Reading side-chain swaps in a minibinder against FlgN

The target is the flagella synthesis protein FlgN from Methylomagnum ishizawai.

Target sequence: MSTTPQTLCELFRATLDGLREMHGLLQQESVALGGRDAAALERIALTKQELVPILDRLAAEQRRFFAAGPEQAGGIEAYLASAKPEAGMAGALRADWREILRLLAVCKHQNEENGAYIGLLRRHVENALDILHGPVQAEATYGRDGVKRRGGVHSRRFYAV

Starting binder sequence: MVEKIKKQLEELKKEAKENPIEDEDYKLPIYILEIKYNIFYNQSPLVEKLKELKKVAEEKGYDYKDVLNAFLSS

The two are predicted to dock like this:
């Protein structure tokens, strides 16, 4: 794989496209959480899962450009000092990297907010399930043997009466 | 999967601390792992529980969103 400035420029553009898509998915997720929309949440999760390996590959490729020499001076400025591209391309690479960092911060914040809300909603869903599964039944039923099928004392006592 | 993602996150965050000049280089891979963690630790379990609630509520004649809204409003 080439480490030319043009290759890095292409990687940054692909990364920006991927992060813009992820940001949109995180915003859709926030809306779907507010609507308790299980189908939308599932679709968004699947789409995010498809995007993650793309971003993983781009990150790995970018780190090859930023791998420091023996002095461990990494990052975009170390790369530019070594590669010495034209000033116009150096400027474009810096601008794109700054935008990548900005989008990462935005995505991180939205992801953390969504995660916190998911935690709250999950607890309420679990509480609702517990109540729906609980032994809330009509009172006395008249019938042979008086057997009830769910919780409570009657349900746990089968008499041969 | 969640434990694998958590381990990877810890390793990358440790590596980033050991290389402070390159901290920005680690932001993308760390954020991707944080998103993966949220998908598998938070989002997928919620979706599973919502589907279960939908099924149980419908069996009892309720819409699951109405059930949830009753709990969230109390």
């Amino acid at each position: 794989m080439s480490t030319t400035p043009q290759t890095l420029c292409e990687l940054f553009r692909a990364t920006l496209d991927g992060l813009r898509e992820m940001h949109g998915l995180l915003q859709q997720e926030s809306v779907a959480l507010g609507g308790r929309d299980a189908a939308a949440l599932e679709r968004i999760a699947l789409t995010k899962q498809e995007l993650v390996p793309i971003l993983d590959r781009l990150a790995a490729e970018q780190r090859r450009f930023f791998a420091a020499g023996p002095e461990q001076a990494g990052g975009i400025e170390a790369y530019l000092a070594s590669a010495k591209p034209e000033a116009g391309m150096a400027g474009a690479l810096r601008a794109d990297w700054r935008e990548i960092l900005r989008l990462l911060a935005v995505c991180k914040h939205q992801n953390e907010e969504n995660g916190a809300y998911i935690g709250l909603l999950r607890r309420h869903v679990e509480n609702a399930l517990d109540i729906l599964h609980g032994p809330v039944q009509a009172e006395a039923t008249y019938g042979r043997d008086g057997v009830k099928r769910r919780g409570g004392v009657h349900s746990r006592r089968f008499y041969a009466v | 999967m969640v434990e694998k993602i958590k381990k990877q996150l810890e390793e990358l965050k440790k590596e980033a601390k050991e290389n402070p000049i390159e901290d920005e280089d680690y932001k993308l891979p760390i954020y991707i792992l944080e998103i993966k963690y949220n998908i598998f630790y938070n989002q997928s379990p919620l979706v599973e529980k919502l589907k279960e609630l939908k099924k149980v509520a419908e069996e009892k004649g309720y819409d699951y969103k109405d059930v949830l809204n009753a709990f969230l409003s109390s």

Every structure and binding effect described here comes from computed models of the complex, not from measurement.

1. Q: What does the swap Lys49→Glu do in the binder's second helix? A: Predicted affinity rises. Lysine only grazes target Val125, Glu126 and Leu129, whereas glutamate lies against target Arg122 and forms a salt bridge with it. That attraction probably outweighs repulsion from the target's nearby Glu126. This mutant becomes the current lead.

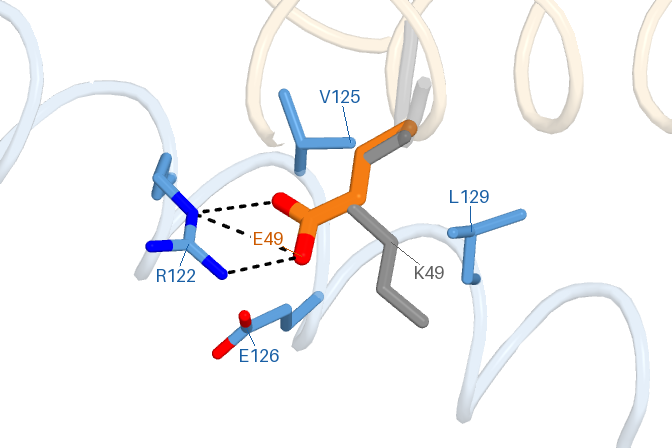
Lys49→Glu near target Arg122 and Glu126, with the old side chain gray, the new one orange and target residues blue. Only one of the repeated predictions is pictured each time, with dashes for its possible hydrogen bonds; the text follows the consensus of the predictions, so the two can differ.

2. Q: How does Tyr31→Val, earlier in that helix, compare with the current lead? A: Predicted binding is about the same. Both side chains rest against target Leu104 and Lys108, suggesting that a small hydrophobic group can cover this patch about as well as a ring. Tyrosine stays.

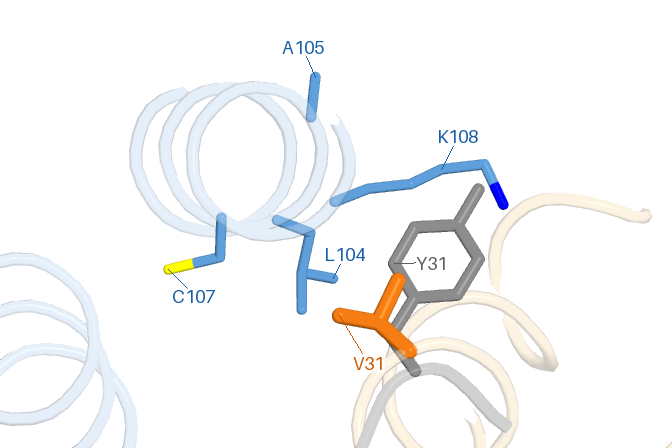
Tyr31→Val beside target Leu104 and Lys108.

3. Q: What happens with Asn42→Thr/Tyr64→Phe? A: The mutant is a far poorer predicted binder and is dropped. Threonine keeps asparagine's contact with target Ile118. In the third helix, phenylalanine lacks tyrosine's hydroxyl and loses the hydrogen bonds to the backbone of target Arg36 and Ala38. That loss could matter, as could threonine's weak preference for helices, but neither swap is tested alone.

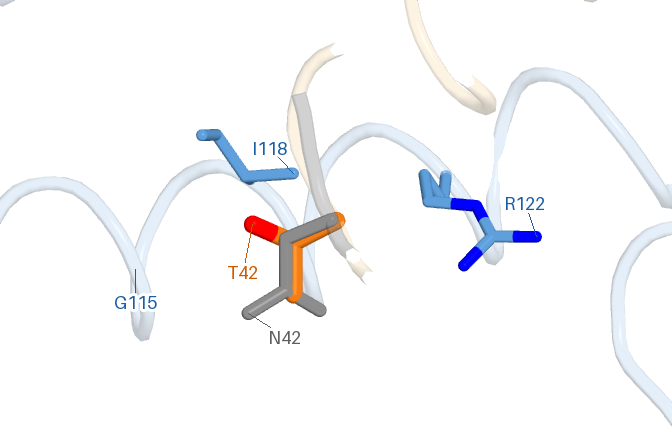
Asn42→Thr near target Gly115, Ile118 and Arg122.

4. Q: How does Tyr31→Trp/Ile35→Tyr fare in the second helix? A: It comes out far behind in the prediction and is discarded. Tryptophan retains target Leu104 and Lys108 and adds Ala105. At binder position 35, tyrosine still meets target Met22 but trades Asn111 for Lys48 and Val52. The larger rings may fit poorly despite their reach, though their effects cannot be separated.

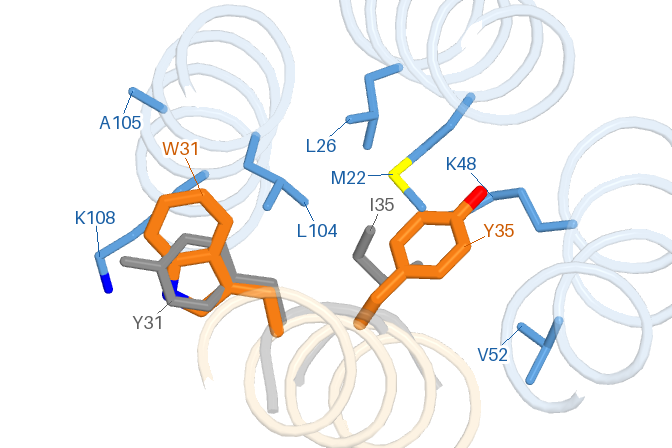
Tyr31→Trp/Ile35→Tyr among target Met22, Lys48, Val52, Leu104 and Lys108.

5. Q: What follows from Leu46→Asp, farther along the helix? A: Predicted affinity falls sharply, so leucine stays. Leucine nestles against target Ile118, Leu121 and Arg122. Aspartate forms a salt bridge with that arginine but loses Leu121, while binder Glu49 loses its own bridge. The likely cost is placing a charge in a mostly hydrophobic site, with no net gain in pairing to the arginine.

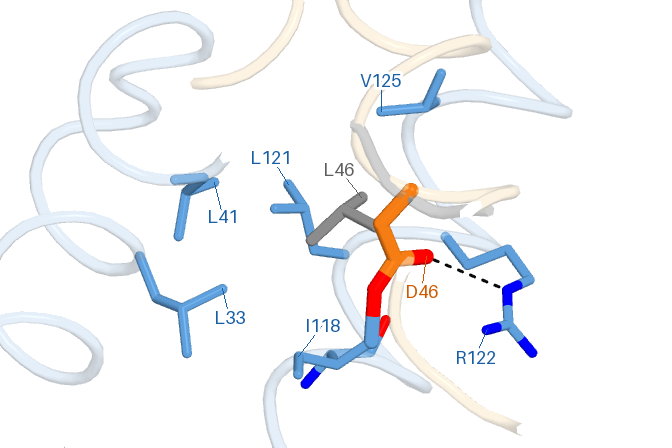
Leu46→Asp facing target Ile118, Leu121 and Arg122.

6. Q: And Asp25→Phe/Leu46→Ile? A: The prediction is essentially unchanged, and neither swap is kept. Isoleucine touches target Ile118, Leu121 and Arg122 as leucine does, consistent with their similar chemistry. Near the start of the helix, phenylalanine keeps target Phe66 and exchanges a hydrogen bond to the backbone of Gly75 for contact with Arg63.

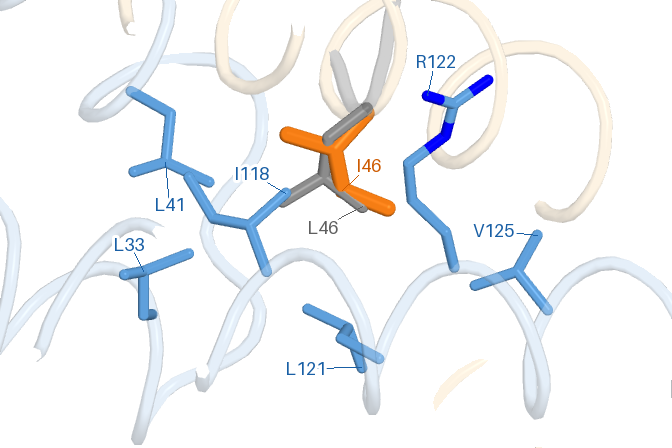
Leu46→Ile facing target Ile118, Leu121 and Arg122.

7. Q: What is the effect of Glu34→Asp in the second helix? A: It is predicted to diminish binding, so glutamate stays. Glutamate forms a salt bridge with target Lys108, despite lying near the like-charged Glu112. Aspartate, one carbon shorter, merely brushes target Asn111. Its reduced reach may be the cost here, although that does not make the bridge indispensable.

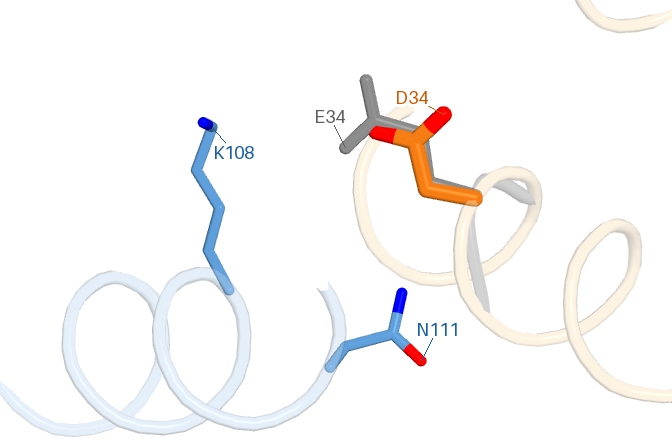
Glu34→Asp near target Lys108 and Asn111.

8. Q: Where does Ile35→Lys/Asn42→Leu leave the design? A: It lands far behind in the prediction and is set aside. Isoleucine touches target Met22 and Asn111, and asparagine touches target Ile118, but neither replacement holds a consistent contact, and the binder sits in a different pose. A charge may be unwelcome beside the methionine, but the paired swaps and altered pose obscure the cause.

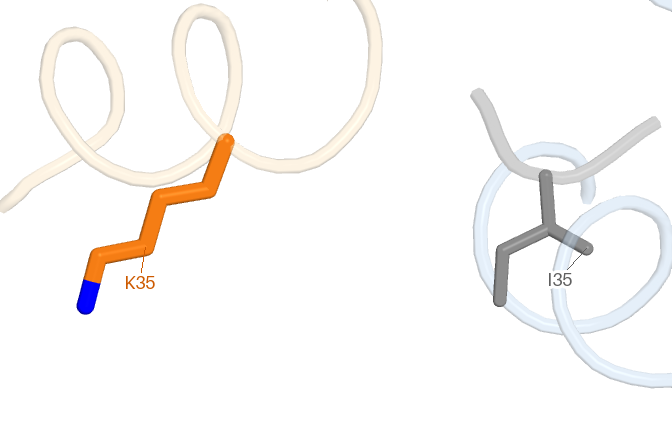
Ile35→Lys with the old binder overlaid on the new pose and no target residue near enough to draw.

9. Q: What comes of Tyr31→His/Val47→Ala/Leu68→Val? A: This is a poorer predicted binder, and the current lead stands. Histidine preserves the contacts with target Leu104 and Lys108. Alanine keeps target Glu42 but loses Leu41, and valine in the third helix keeps target Arg36 but loses Leu121, His124 and Val125. Thinner hydrophobic packing is a plausible cause, though no single swap can be blamed.

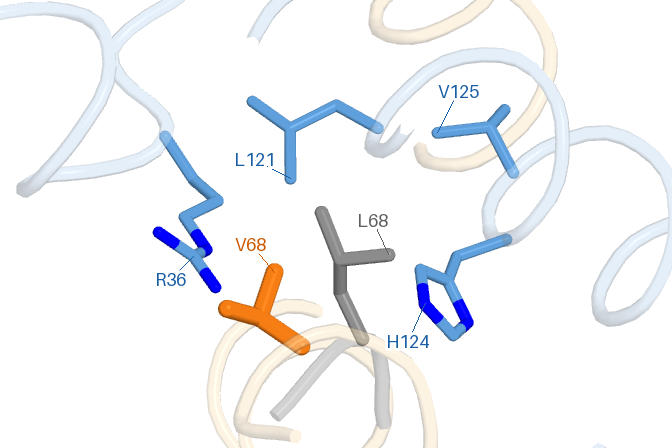
Leu68→Val near target Arg36, Leu121, His124 and Val125.

10. Q: How does Lys65→Phe play out in the third helix? A: Predicted affinity holds roughly level, and the swap is not adopted. Lysine lies against target Arg36, while phenylalanine only skims it and Gly35. Binder Asn69 loses its hydrogen bond to that arginine as binder Leu72 gains contact with it, so the rearrangements may offset one another.

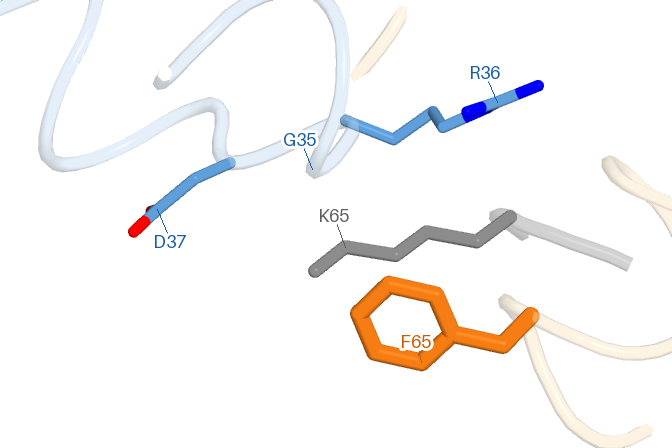
Lys65→Phe beside target Gly35, Arg36 and Asp37.

11. Q: What does Glu22→Lys/Leu46→Phe/Ser74→Val do? A: It is predicted to boost binding. Phenylalanine retains target Ile118, Leu121 and Arg122 and also reaches Leu33 and Leu41, apparently filling the hydrophobic site more fully. In a binder loop, Lys22 hydrogen-bonds to the backbone of target Ala73 and touches Gly74 and Gly75, where glutamate has no lasting contact. Binder Glu24 gains a hydrogen bond to target Trp97, while binder position 74 has no stable partner before or after. The credit cannot be divided, and all three swaps enter the current lead.

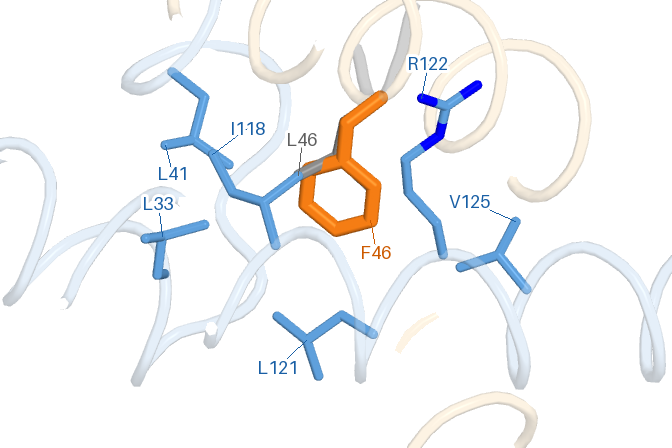
Leu46→Phe among target Leu33, Leu41, Ile118, Leu121 and Arg122.

12. Q: How does Glu15→Tyr/Phe40→Tyr/Leu53→Met compare? A: Predicted affinity falls, and none is retained. In the first helix, Tyr15 gives up glutamate's salt bridge to target Arg63 and finds no substitute. Binder Tyr40 still meets target Gln49, and methionine adds target Ala128 to Val125 and Leu129. The missing bridge is a reasonable suspect, though it is not isolated.

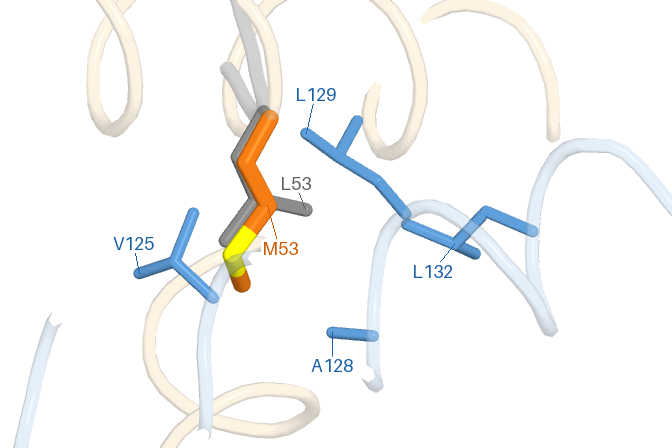
Leu53→Met near target Val125, Ala128 and Leu129.

13. Q: What about Ile21→Glu/Gln43→Leu? A: The mutant is a better predicted binder and becomes the current lead. Binder loop position 21 hardly reaches target Gly74 either way. Glutamine hydrogen-bonds to target Glu29, Lys48 and the backbone of Leu41. Leucine forfeits those bonds but rests against target Glu29, Leu41, Ala45 and Ile118. Nonpolar packing may suit this site better, although Glu21 could contribute. The gain comes even as binder Tyr64 loses its hydrogen bonds to the target backbone, so those appear dispensable here.

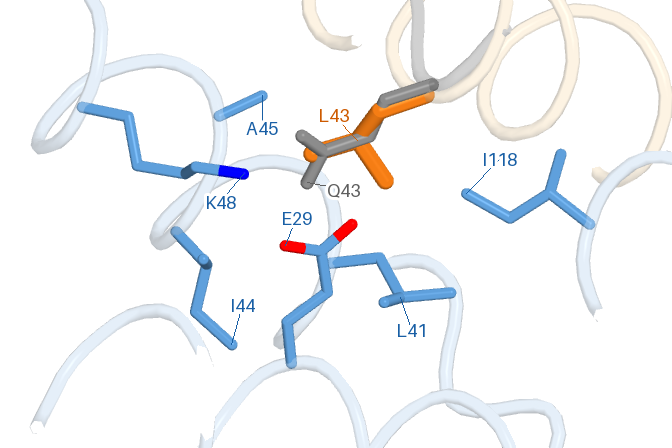
Gln43→Leu among target Glu29, Leu41, Ala45, Lys48 and Ile118.

14. Q: What results from Asp25→Lys/Ile35→Glu/Glu48→Asp, all in the second helix? A: The mutant comes out behind in the prediction and is not kept. Lysine touches target Phe66 in place of aspartate's hydrogen bonds with Gln62 and Ile76. Binder Glu35 keeps target Met22 and bonds with Lys48 and Asn111, but approaches the target's negative Glu29. Binder Asp48 no longer lies close to target Glu42. The pose shifts and binder Glu15 loses its salt bridge, so the new polar contacts may not repay the wider disruption.

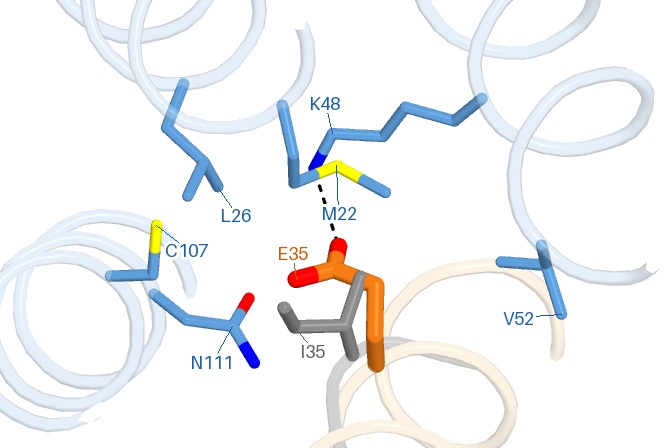
Ile35→Glu near target Met22, Lys48 and Asn111.

15. Q: What does Glu48→Gln do by itself? A: Predicted binding scarcely moves, and glutamate stays. The swap removes a negative charge near target Glu42, leaving only a glancing contact. That repulsion is presumably weak, as it often is between charges surrounded by water.

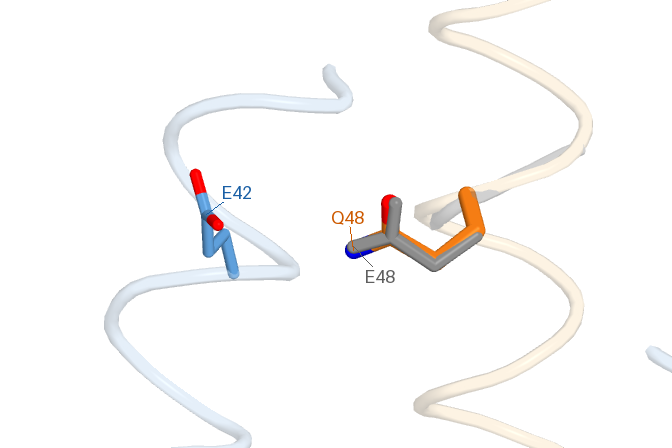
Glu48→Gln beside target Glu42.

16. Q: How does Pro29→Lys/Ile32→Val/Glu34→Lys fare in the same helix? A: It roughly ties in the prediction, leaving the current lead in place. Binder Lys29 keeps target Ala59 and adds a salt bridge to Asp56, while valine keeps target Leu55 and also touches Asp56. Binder Lys34 retains a backbone hydrogen bond to target Asn111 but loses both the bridge to Lys108 and the repulsion from Glu112. These gains and losses may cancel.

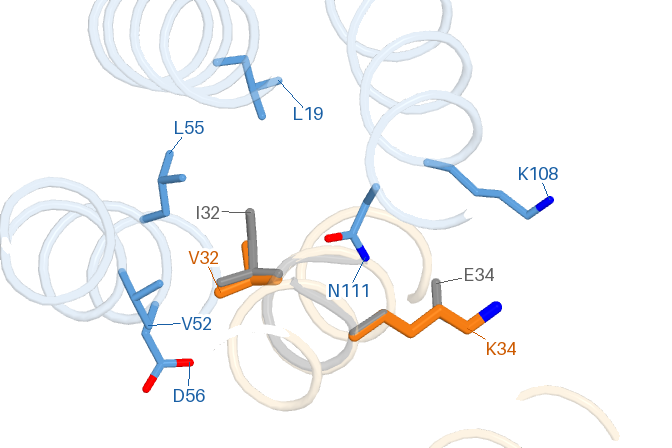
Ile32→Val/Glu34→Lys near target Leu55, Asp56, Lys108 and Asn111.

17. Q: What happens with Asn42→Ala? A: Predicted affinity is about the same, and asparagine stays. Alanine still touches target Ile118, so the amide seems unnecessary. Threonine keeps that contact too, so the contacts at this position do not explain the large drop in mutant 3.

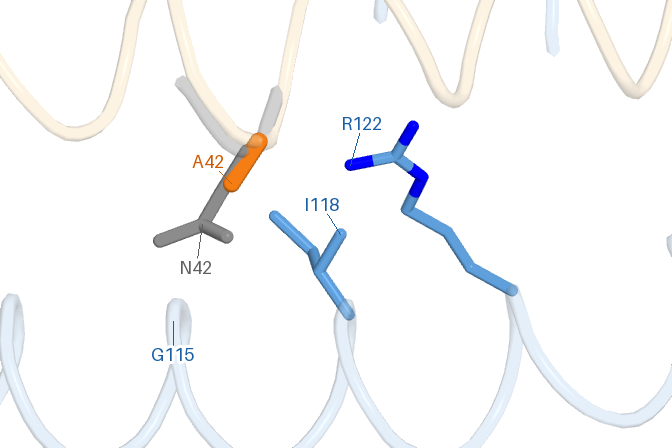
Asn42→Ala near target Gly115, Ile118 and Arg122.

18. Q: What is the effect of Leu43→Ile/Val47→Ala/Glu52→Met? A: It is predicted to diminish binding and is dropped. Isoleucine holds target Glu29 and Ile118 but loses Leu41 and Ala45. Alanine only grazes target Leu41 and Glu42, where valine makes firm contact, and methionine meets target Leu129 as glutamate does. Looser packing around the target's Leu41 is a plausible cause, echoing mutant 9, though Val47→Ala is never tested alone.

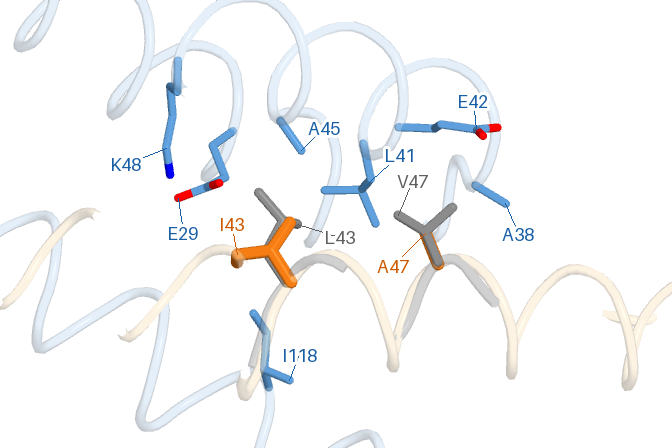
Leu43→Ile/Val47→Ala among target Glu29, Leu41, Glu42, Ala45 and Ile118.

The best design overall is mutant 13, a far better predicted binder than the start. It carries Ile21→Glu/Glu22→Lys/Gln43→Leu/Leu46→Phe/Lys49→Glu/Ser74→Val.

Final binder sequence: MVEKIKKQLEELKKEAKENPEKDEDYKLPIYILEIKYNIFYNLSPFVEELKELKKVAEEKGYDYKDVLNAFLSV

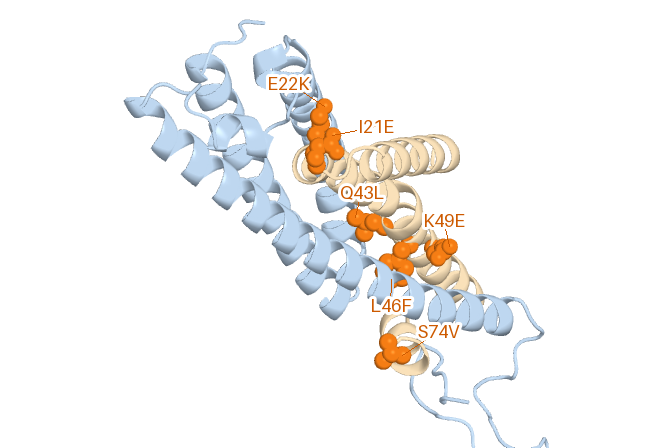
The final complex, with the target pale blue, the binder pale orange and side chains that differ from the start as orange spheres.

Against FlgN, the predictions favor a second helix with a well-filled hydrophobic face. Binder Leu43, Phe46 and Val47 together cover target Leu33, Leu41, Ala45, Ile118 and Leu121. Isoleucine is favored at binder position 35, beside target Met22, and leucine at position 68 in the third helix. Most of these preferences are inferred from combined swaps.

Around that face, the predictions favor glutamate at binder position 49, paired with target Arg122, the only gain traced to a single swap. They also support keeping binder Glu15 opposite target Arg63, glutamate over aspartate at binder position 34, and possibly Lys22 against the target loop at Ala73 and Gly74. The binder tolerates valine at 31, alanine at 42, glutamine at 48 and phenylalanine at 65.

The models argue against aspartate at binder position 46 and, less directly, against charged or bulky aromatic residues at 35, isoleucine at 43, smaller side chains at 47 and 68, and the pair Asn42→Thr/Tyr64→Phe. A new salt bridge is expected to help most when it leaves the hydrophobic packing intact.